The target, a DUF559 domain-containing protein: MPPHFEIYRRAAGMRRSLTPPEARLWACLKAGGLEGLKFRRQHPIGPYILDFYCPAARLAVEVDGAAHDDPEQIAHDERRTRWLATQSVEVLWVRATDVRDHLDGVLASILRHATGR

The starting antibody Fv: VH: QVQLVQSGAEVKKPGASVKVSCKASGYIDTRGKTHWVRQAPGQGLEWMGYINLYNGMLKYNEKFKGKATMTSDTSASTAYMELSSLRSDDTAVYYCAREQYPFAYIMAYWGQGTTVTVSS VL: DIVMTQSPSTLSASVGDRVTITCKASQSISLLLAWYQQKPGKAPKLLISDAKNLQSGVPSRFSGSGSGTEFTLTISSLQPDDFATYFCQQQYRLPQTFGQGTKLEIK

The two are predicted to dock like this:
């Protein structure tokens, strides 16, 4: 059994509540709401769980609630992004404050990433 | 905040190659892409492609595939573009530009441009 | 490739005039259009993103509108500093493409 199997099992069985900005964004993405793009919530992939994932565009969208300058966290995020790139998956990080205050711009950015491939 | 400084003007003969550099100073969001755009004399702007300095993802405009090679040195915060087999119609100003993450393809920051002149 | 066509190619106007520059896309690009200003010998400067969103530090006399295939840039009261060439750029599909430019000359 792969080392990351337990992460997959827990993600499948323990769907967490969306934060307010995540819920606001999901309301726009669900059911093809952004120009027909199909997104999934809490998508497990390898050792990771993606907040929102569009398989057709191979695009992950992650809502970042708080920036952290912790070197260990930065290194982890870099490893994750590099691994996802080997799977042809692009990660778009959006700030929670931008989802709250500039939602149209966030949606436009998601669309650009999904179509400009 | 972010400043992009490009290498100086180059004069080359047909058949030669040239490597243009684009160094970023100040804060850079590592998730933003670095784009290359050319402008021939008296002409408009042409998107050549992008490179992500930190994850290695590349895209070329098909028009420039085989002509342009984009590379990077992440430790130096520098992107490079090499043009091979130069012809007179490669004479142009070459710009690097960076997007303001997470607003992809919105080129918020531009280098000063590098003039490449190809003449015999 | 998506072709971006600007009109007019050249525009002469006086200080204080209202000017409008049009950009047409060969297919729908939703709202995914940017406007840039370029002065001679300088790099382009971003003015407007997503058709209508004014970039920080850009004077409020600049505005953008449109969606789908037709977009406009308006300068409500032309100032001497606005003498430049203006470009639109579609951000919907690779390769990214620019309009051919509109040169704004002040009479």
């Amino acid at each position: 059994m792969p080392p990351h199997f337990e992460i997959y099992r827990r993600a499948a069985g323990m769907r967490r509540s969306l934060t307010p900005p995540e819920a606001r964004l999901w309301a726009c993405l669900k059911a093809g709401g952004l120009e027909g793009l199909k997104f999934r919530r809490q998508h497990p992939i390898g050792p990771y769980i993606l907040d929102f994932y569009c398989p057709a565009a191979r695009l992950a969208v992650e809502v970042d609630g708080a920036a952290h300058d912790d070197p260990e966290q930065i290194a982890h995020d870099e490893r994750r992004t590099r691994w996802l790139a080997t799977q042809s998956v692009e990660v778009l990080w959006v700030r929670a404050t931008d989802v709250r205050d500039h939602l149209d711009g966030v949606l436009a950015s998601i669309l650009r990433h999904a179509t400009g491939r | 905040q972010v400043q992009l400084v490009q290498s100086g003007a180059e004069v080359k003969k047909p058949g030669a190659s040239v490597k243009v550099s684009c160094k970023a100073s100040g804060y850079i969001d590592t998730r933003g892409k670095t784009h290359w755009v050319r402008q021939a004399p008296g002409q408009g702007l042409e998107w050549m492609g992008y490179i992500n300095l930190y994850n290695g993802m590349l895209k070329y405009n098909e028009k420039f595939k085989g002509k342009a090679t984009m590379t990077s040195d992440t430790s130096a915060s520098t992107a490079y573009m090499e043009l091979s087999s130069l012809r007179s119609d490669d004479t142009a100003v070459y710009y690097c530009a960076r997007e303001q993450y997470p607003f992809a393809y919105i080129m918020a920051y531009w280098g000063q441009g590098t003039t490449v002149t190809v003449s015999s | 490739d998506i072709v971006m066509t600007q009109s007019p190619s050249t525009l002469s106007a006086s200080v204080g005039d209202r000017v409008t520059i049009t950009c047409k896309a060969s297919q729908s690009i939703s709202l995914l259009l940017a406007w840039y200003q370029q002065k001679p010998g300088k790099a382009p400067k971003l003015l407007i993103s997503d058709a209508k969103n004014l970039q920080s530090g850009v004077p409020s006399r600049f505005s953008g509108s449109g969606s789908g295939t037709e977009f406009t840039l308006t300068i409500s009261s032309l100032q001497p500093d606005d003498f430049a060439t203006y470009f639109c750029q579609q951000q919907y599909r690779l390769p990214q493409t620019f309009g051919q430019g509109t040169k704004l000359e002040i009479k």

The site spans target strands bearing E90 and W93 and a helix running from G105 to G116. The heavy chain (HC) reaches both, while the light chain (LC) lies mainly along the helix. Antibody residues carry a chain prefix and are numbered sequentially along each chain; unprefixed residues are the target's. All structures and binding outcomes here are computed, and none has been checked by experiment. Each trial edits the baseline, the best design so far.

The first trial combines HC P102A and LC L32F. The CDR-H3 proline rests on V94, its backbone hydrogen-bonded to S109, and the CDR-L1 leucine covers A108, L111 and R112. The variant is predicted to bind worse. It cannot be placed reliably, perhaps because the heavy-chain loop loosens or phenylalanine crowds the helix.

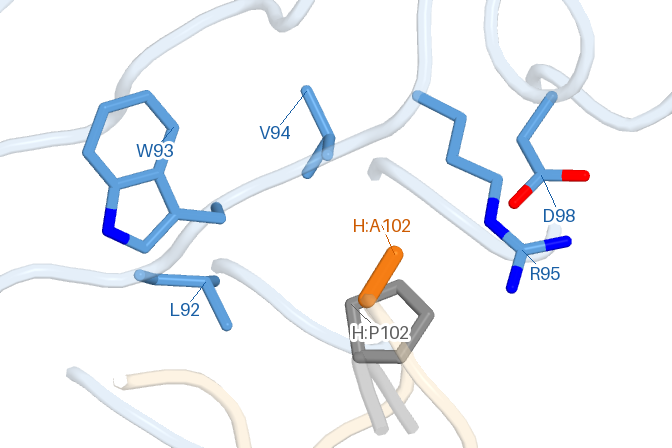
HC P102A near V94 and R95, with old side chains gray, new ones orange and target residues blue in all close-ups. Only one of the repeated predictions is pictured each time, with dashes for its possible hydrogen bonds; only those that persist from model to model count as bonds in the text.

Next come HC A104N and LC R93K. The alanine touches H113 and makes a backbone hydrogen bond to R112; the CDR-L3 arginine only grazes T115. These edits are predicted to be tolerated, without gain, so the baseline stands. Asparagine adds packing and a hydrogen bond with R112, while lysine still grazes T115. The cost of desolvating the amide may offset its new bond.

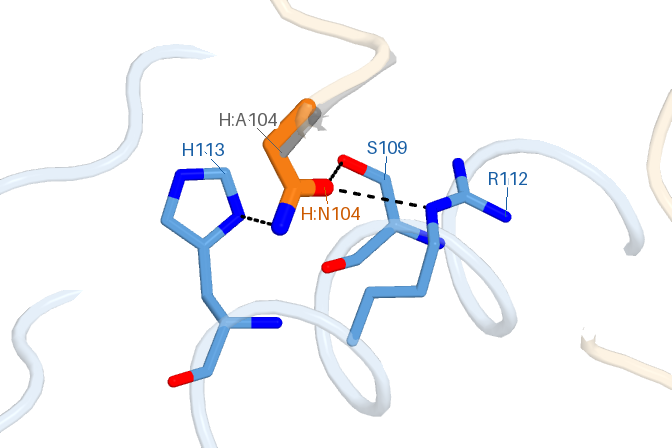
HC A104N beside S109, R112 and H113.

HC A104S changes the same alanine, together with LC Q91E in CDR-L3, where glutamine lies against R112. This is a far poorer predicted binder. No dependable pose emerges, so contacts cannot explain the loss.

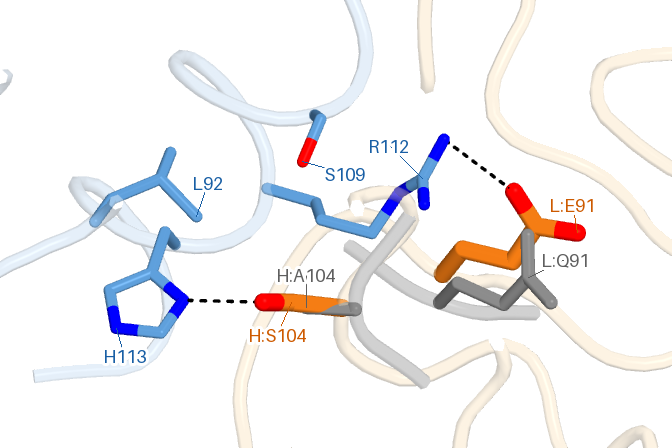
HC A104S and LC Q91E near S109, R112 and H113.

In CDR-H1, HC K33Y replaces a lysine salt-bridged to E90, and HC T34M a threonine with no steady target contact. The pair is predicted to impair binding. The pose is uncertain, but losing the charged partner of E90 is a plausible cause.

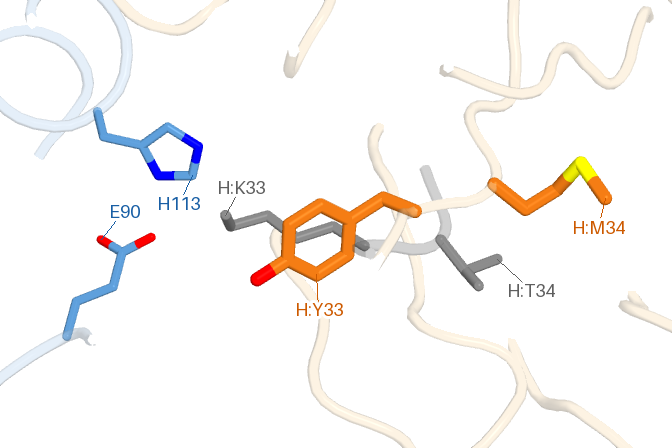
HC K33Y and HC T34M with E90 and H113.

The fifth trial joins HC R31F, at a CDR-H1 arginine lying against W93, to LC R93H, at the position skimming T115. The combination is predicted to be severely damaging and yields no trustworthy pose. Arginine can offer tryptophan a cation–π interaction, which a neutral ring may fail to replace.

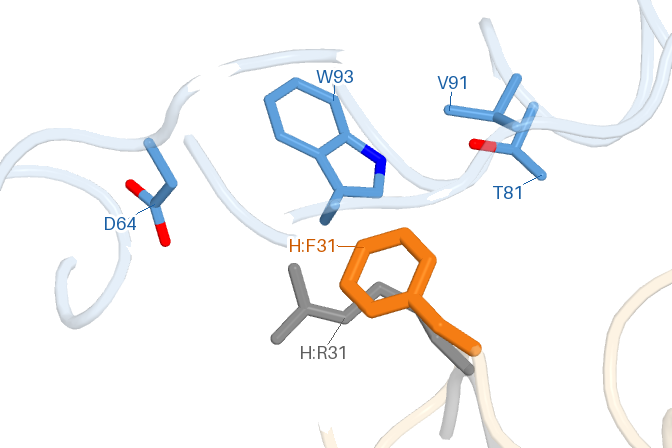
HC R31F among D64, T81 and W93.

HC M57E alters a CDR-H2 methionine that brushes A85 and E90, while LC D50E lengthens the CDR-L2 aspartate paired with R112. The design is predicted to bind much worse. Its placement is unresolved; one glutamate might repel E90, or the other might overreach the salt bridge despite conserving charge.

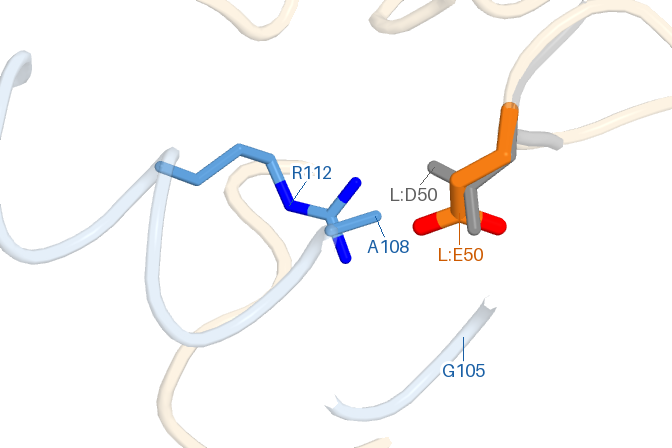
LC D50E laid onto the baseline pose, with G105, A108 and R112.

HC K59E reverses a CDR-H2 charge that barely reaches R117, and LC Q96Y replaces a CDR-L3 glutamine lacking any steady target contact. Together they are predicted to improve binding, and both enter the baseline. Tyrosine settles on G116, while glutamate has no regular target partner. HC M57 gains S88 and V89 and HC P102 gains R95, although CDR-H3 gives up some helix contacts. Covering the exposed glycine may help, as may removing a positive charge near R117.

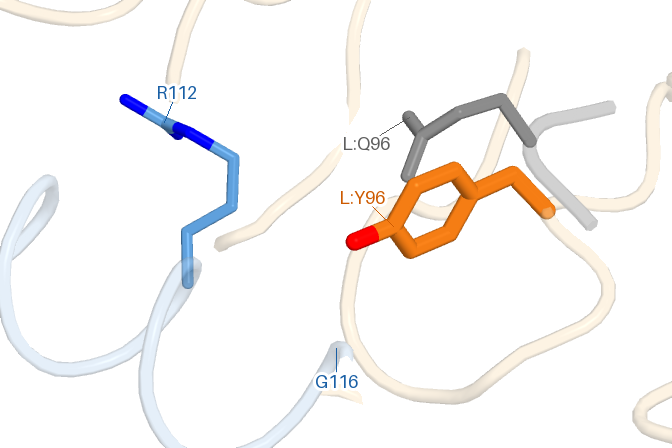
LC Q96Y with R112 and G116.

The eighth trial makes LC D50Y and LC Q91D. The original aspartate touches A108 and forms a salt bridge with R112, which the glutamine also contacts. These edits are predicted to impair binding greatly, leaving no reliable pose. A short acid at the new position may be unable to replace the lost bridge, or tyrosine may crowd the helix.

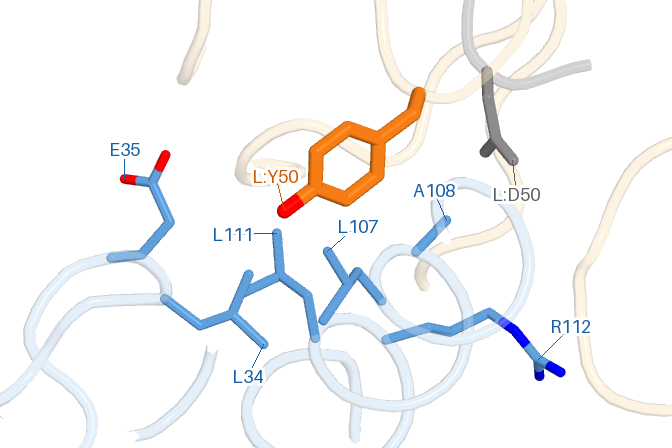
LC D50Y near E35, A108, L111 and R112.

HC Y54N removes a CDR-H2 ring resting on T81, and LC Q91W enlarges the residue against R112. A much poorer predicted binder results. Its geometry is undetermined, but lost packing and excess bulk beside R112 are both possible causes.

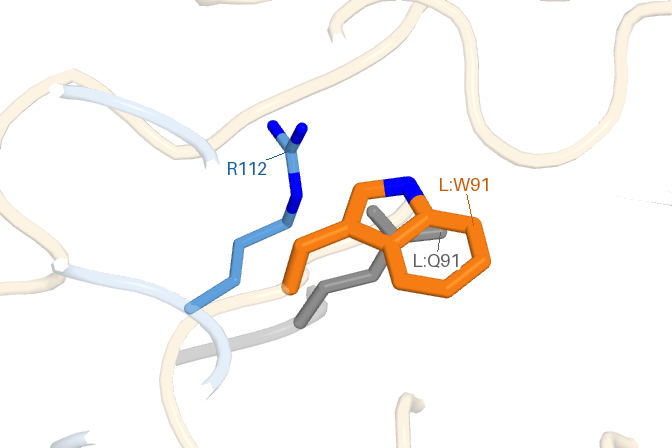
LC Q91W beside R112.

HC N55V changes a CDR-H2 asparagine that contacts A85, alongside HC E99T at a CDR-H3 glutamate just reaching H113. The pair is predicted to be highly damaging. Valine merely brushes T81, threonine makes no steady contact, and HC Y54 and HC M57 lose their packing on T81, S88 and V89. This suggests that CDR-H2 contacts depend on one another.

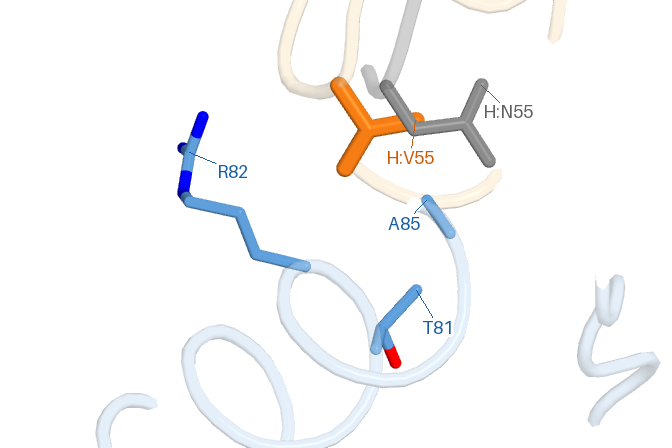
HC N55V with T81, R82 and A85.

The eleventh trial pairs HC A104L with LC Q91E. Both old residues meet R112, alanine through its backbone and glutamine by packing. The variant is predicted to bind far better and becomes the baseline. Leucine keeps the backbone bond and reaches G105, while glutamate adds a salt bridge to R112. Elsewhere, HC R31 pairs with D64 and HC E99 hydrogen-bonds to H113, though some packing is lost. LC Q91E fares badly alongside HC A104S on the earlier baseline, so its value probably depends on context, perhaps on leucine helping to seat the helix.

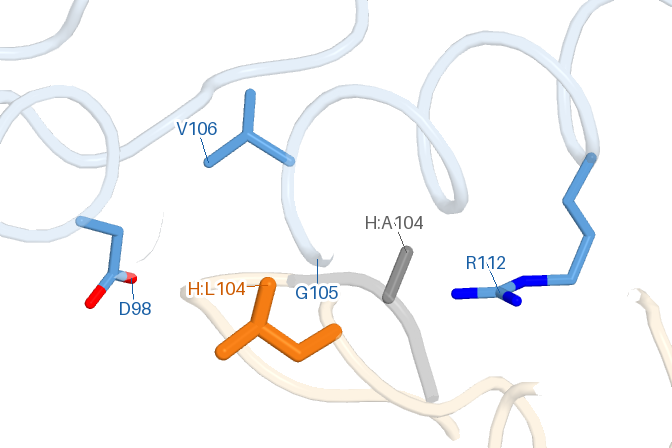
HC A104L near G105, V106 and R112, with the old binder laid onto the new pose.

LC L32E puts a charge where leucine covers A108, L111 and R112, and LC D50G removes the aspartate contacting A108 and R112. This design is predicted to bind far worse, with no convincing pose. Glutamate probably suits the nonpolar patch poorly, and glycine cannot maintain a salt bridge.

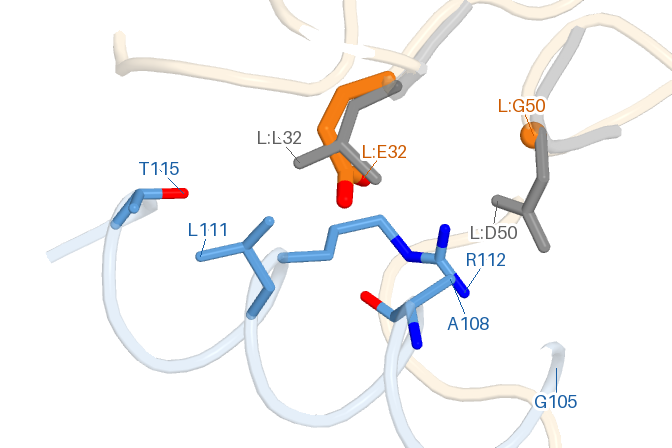
LC L32E and LC D50G laid onto the baseline pose, with A108, L111 and R112.

HC K33R exchanges the lysine paired with E90, and HC I106L the CDR-H3 isoleucine against R112. The edits are predicted to be advantageous, and both are kept. Arginine retains the bridge, touches H113 and hydrogen-bonds to its backbone, despite approaching the like charge of R117. Leucine still contacts R112. HC Y50 gains a bond to the G116 backbone and CDR-H2 packing grows, while HC R31 loses its D64 bridge. Arginine's ability to link strand and helix may contribute, though neither edit is tested alone.

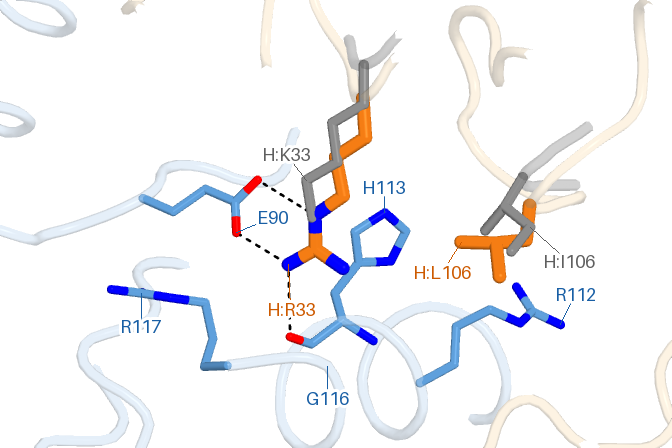
HC K33R and HC I106L with E90, R112, H113 and R117.

HC D29S and LC I29V alter the first CDR of each chain, at residues without steady target contacts. The variant is predicted to bind worse and is set aside. Neither new residue engages the target. The D64 bridge returns, but HC Y54 and HC F103 lose W93, and HC L104 loses G105, suggesting an indirect effect on loop shape.

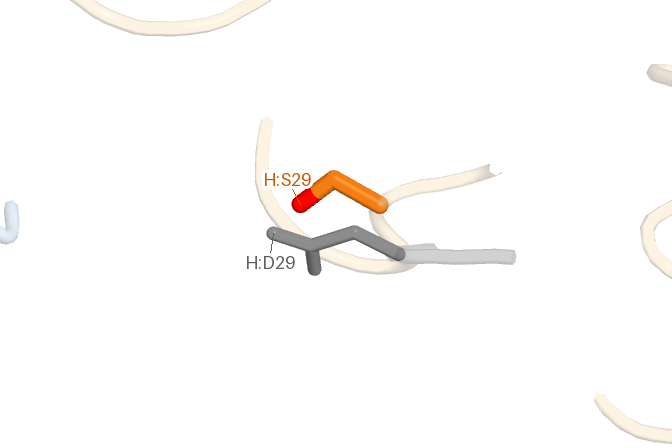
HC D29S, with no target residue close enough to draw.

The best design comes from the thirteenth trial and carries HC K33R, HC K59E, HC A104L, HC I106L, LC Q91E and LC Q96Y. Its interface is confidently modelled, and it is predicted to bind far better than the start.

Its sequence: VH: QVQLVQSGAEVKKPGASVKVSCKASGYIDTRGRTHWVRQAPGQGLEWMGYINLYNGMLEYNEKFKGKATMTSDTSASTAYMELSSLRSDDTAVYYCAREQYPFLYLMAYWGQGTTVTVSS VL: DIVMTQSPSTLSASVGDRVTITCKASQSISLLLAWYQQKPGKAPKLLISDAKNLQSGVPSRFSGSGSGTEFTLTISSLQPDDFATYFCQQEYRLPYTFGQGTKLEIK

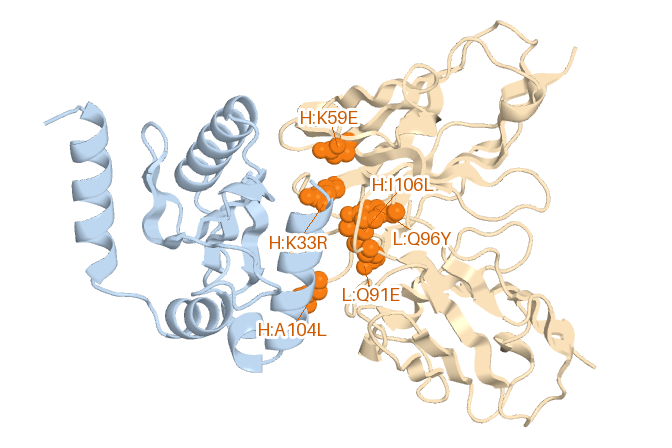
The final complex, target pale blue and binder pale orange, with side chains that differ from the start as orange spheres.

The predictions favor a binder that surrounds R112 with two acids, LC D50 and LC E91, and with aliphatic side chains at LC L32 and HC L106, while HC L104 adds a backbone bond and packs near G105. Along the strands, they favor a long cation at HC R33 for E90, HC R31 and CDR-H3 aromatics against W93, and intact CDR-H2 packing from T81 to E90. Because every edit comes paired, the cautions are tentative: avoid removing the partner of E90, altering LC D50, putting charge or a ring at LC L32, or disturbing HC Y54, HC N55 and HC M57. Even loop residues that make no steady target contact may be needed to hold this arrangement.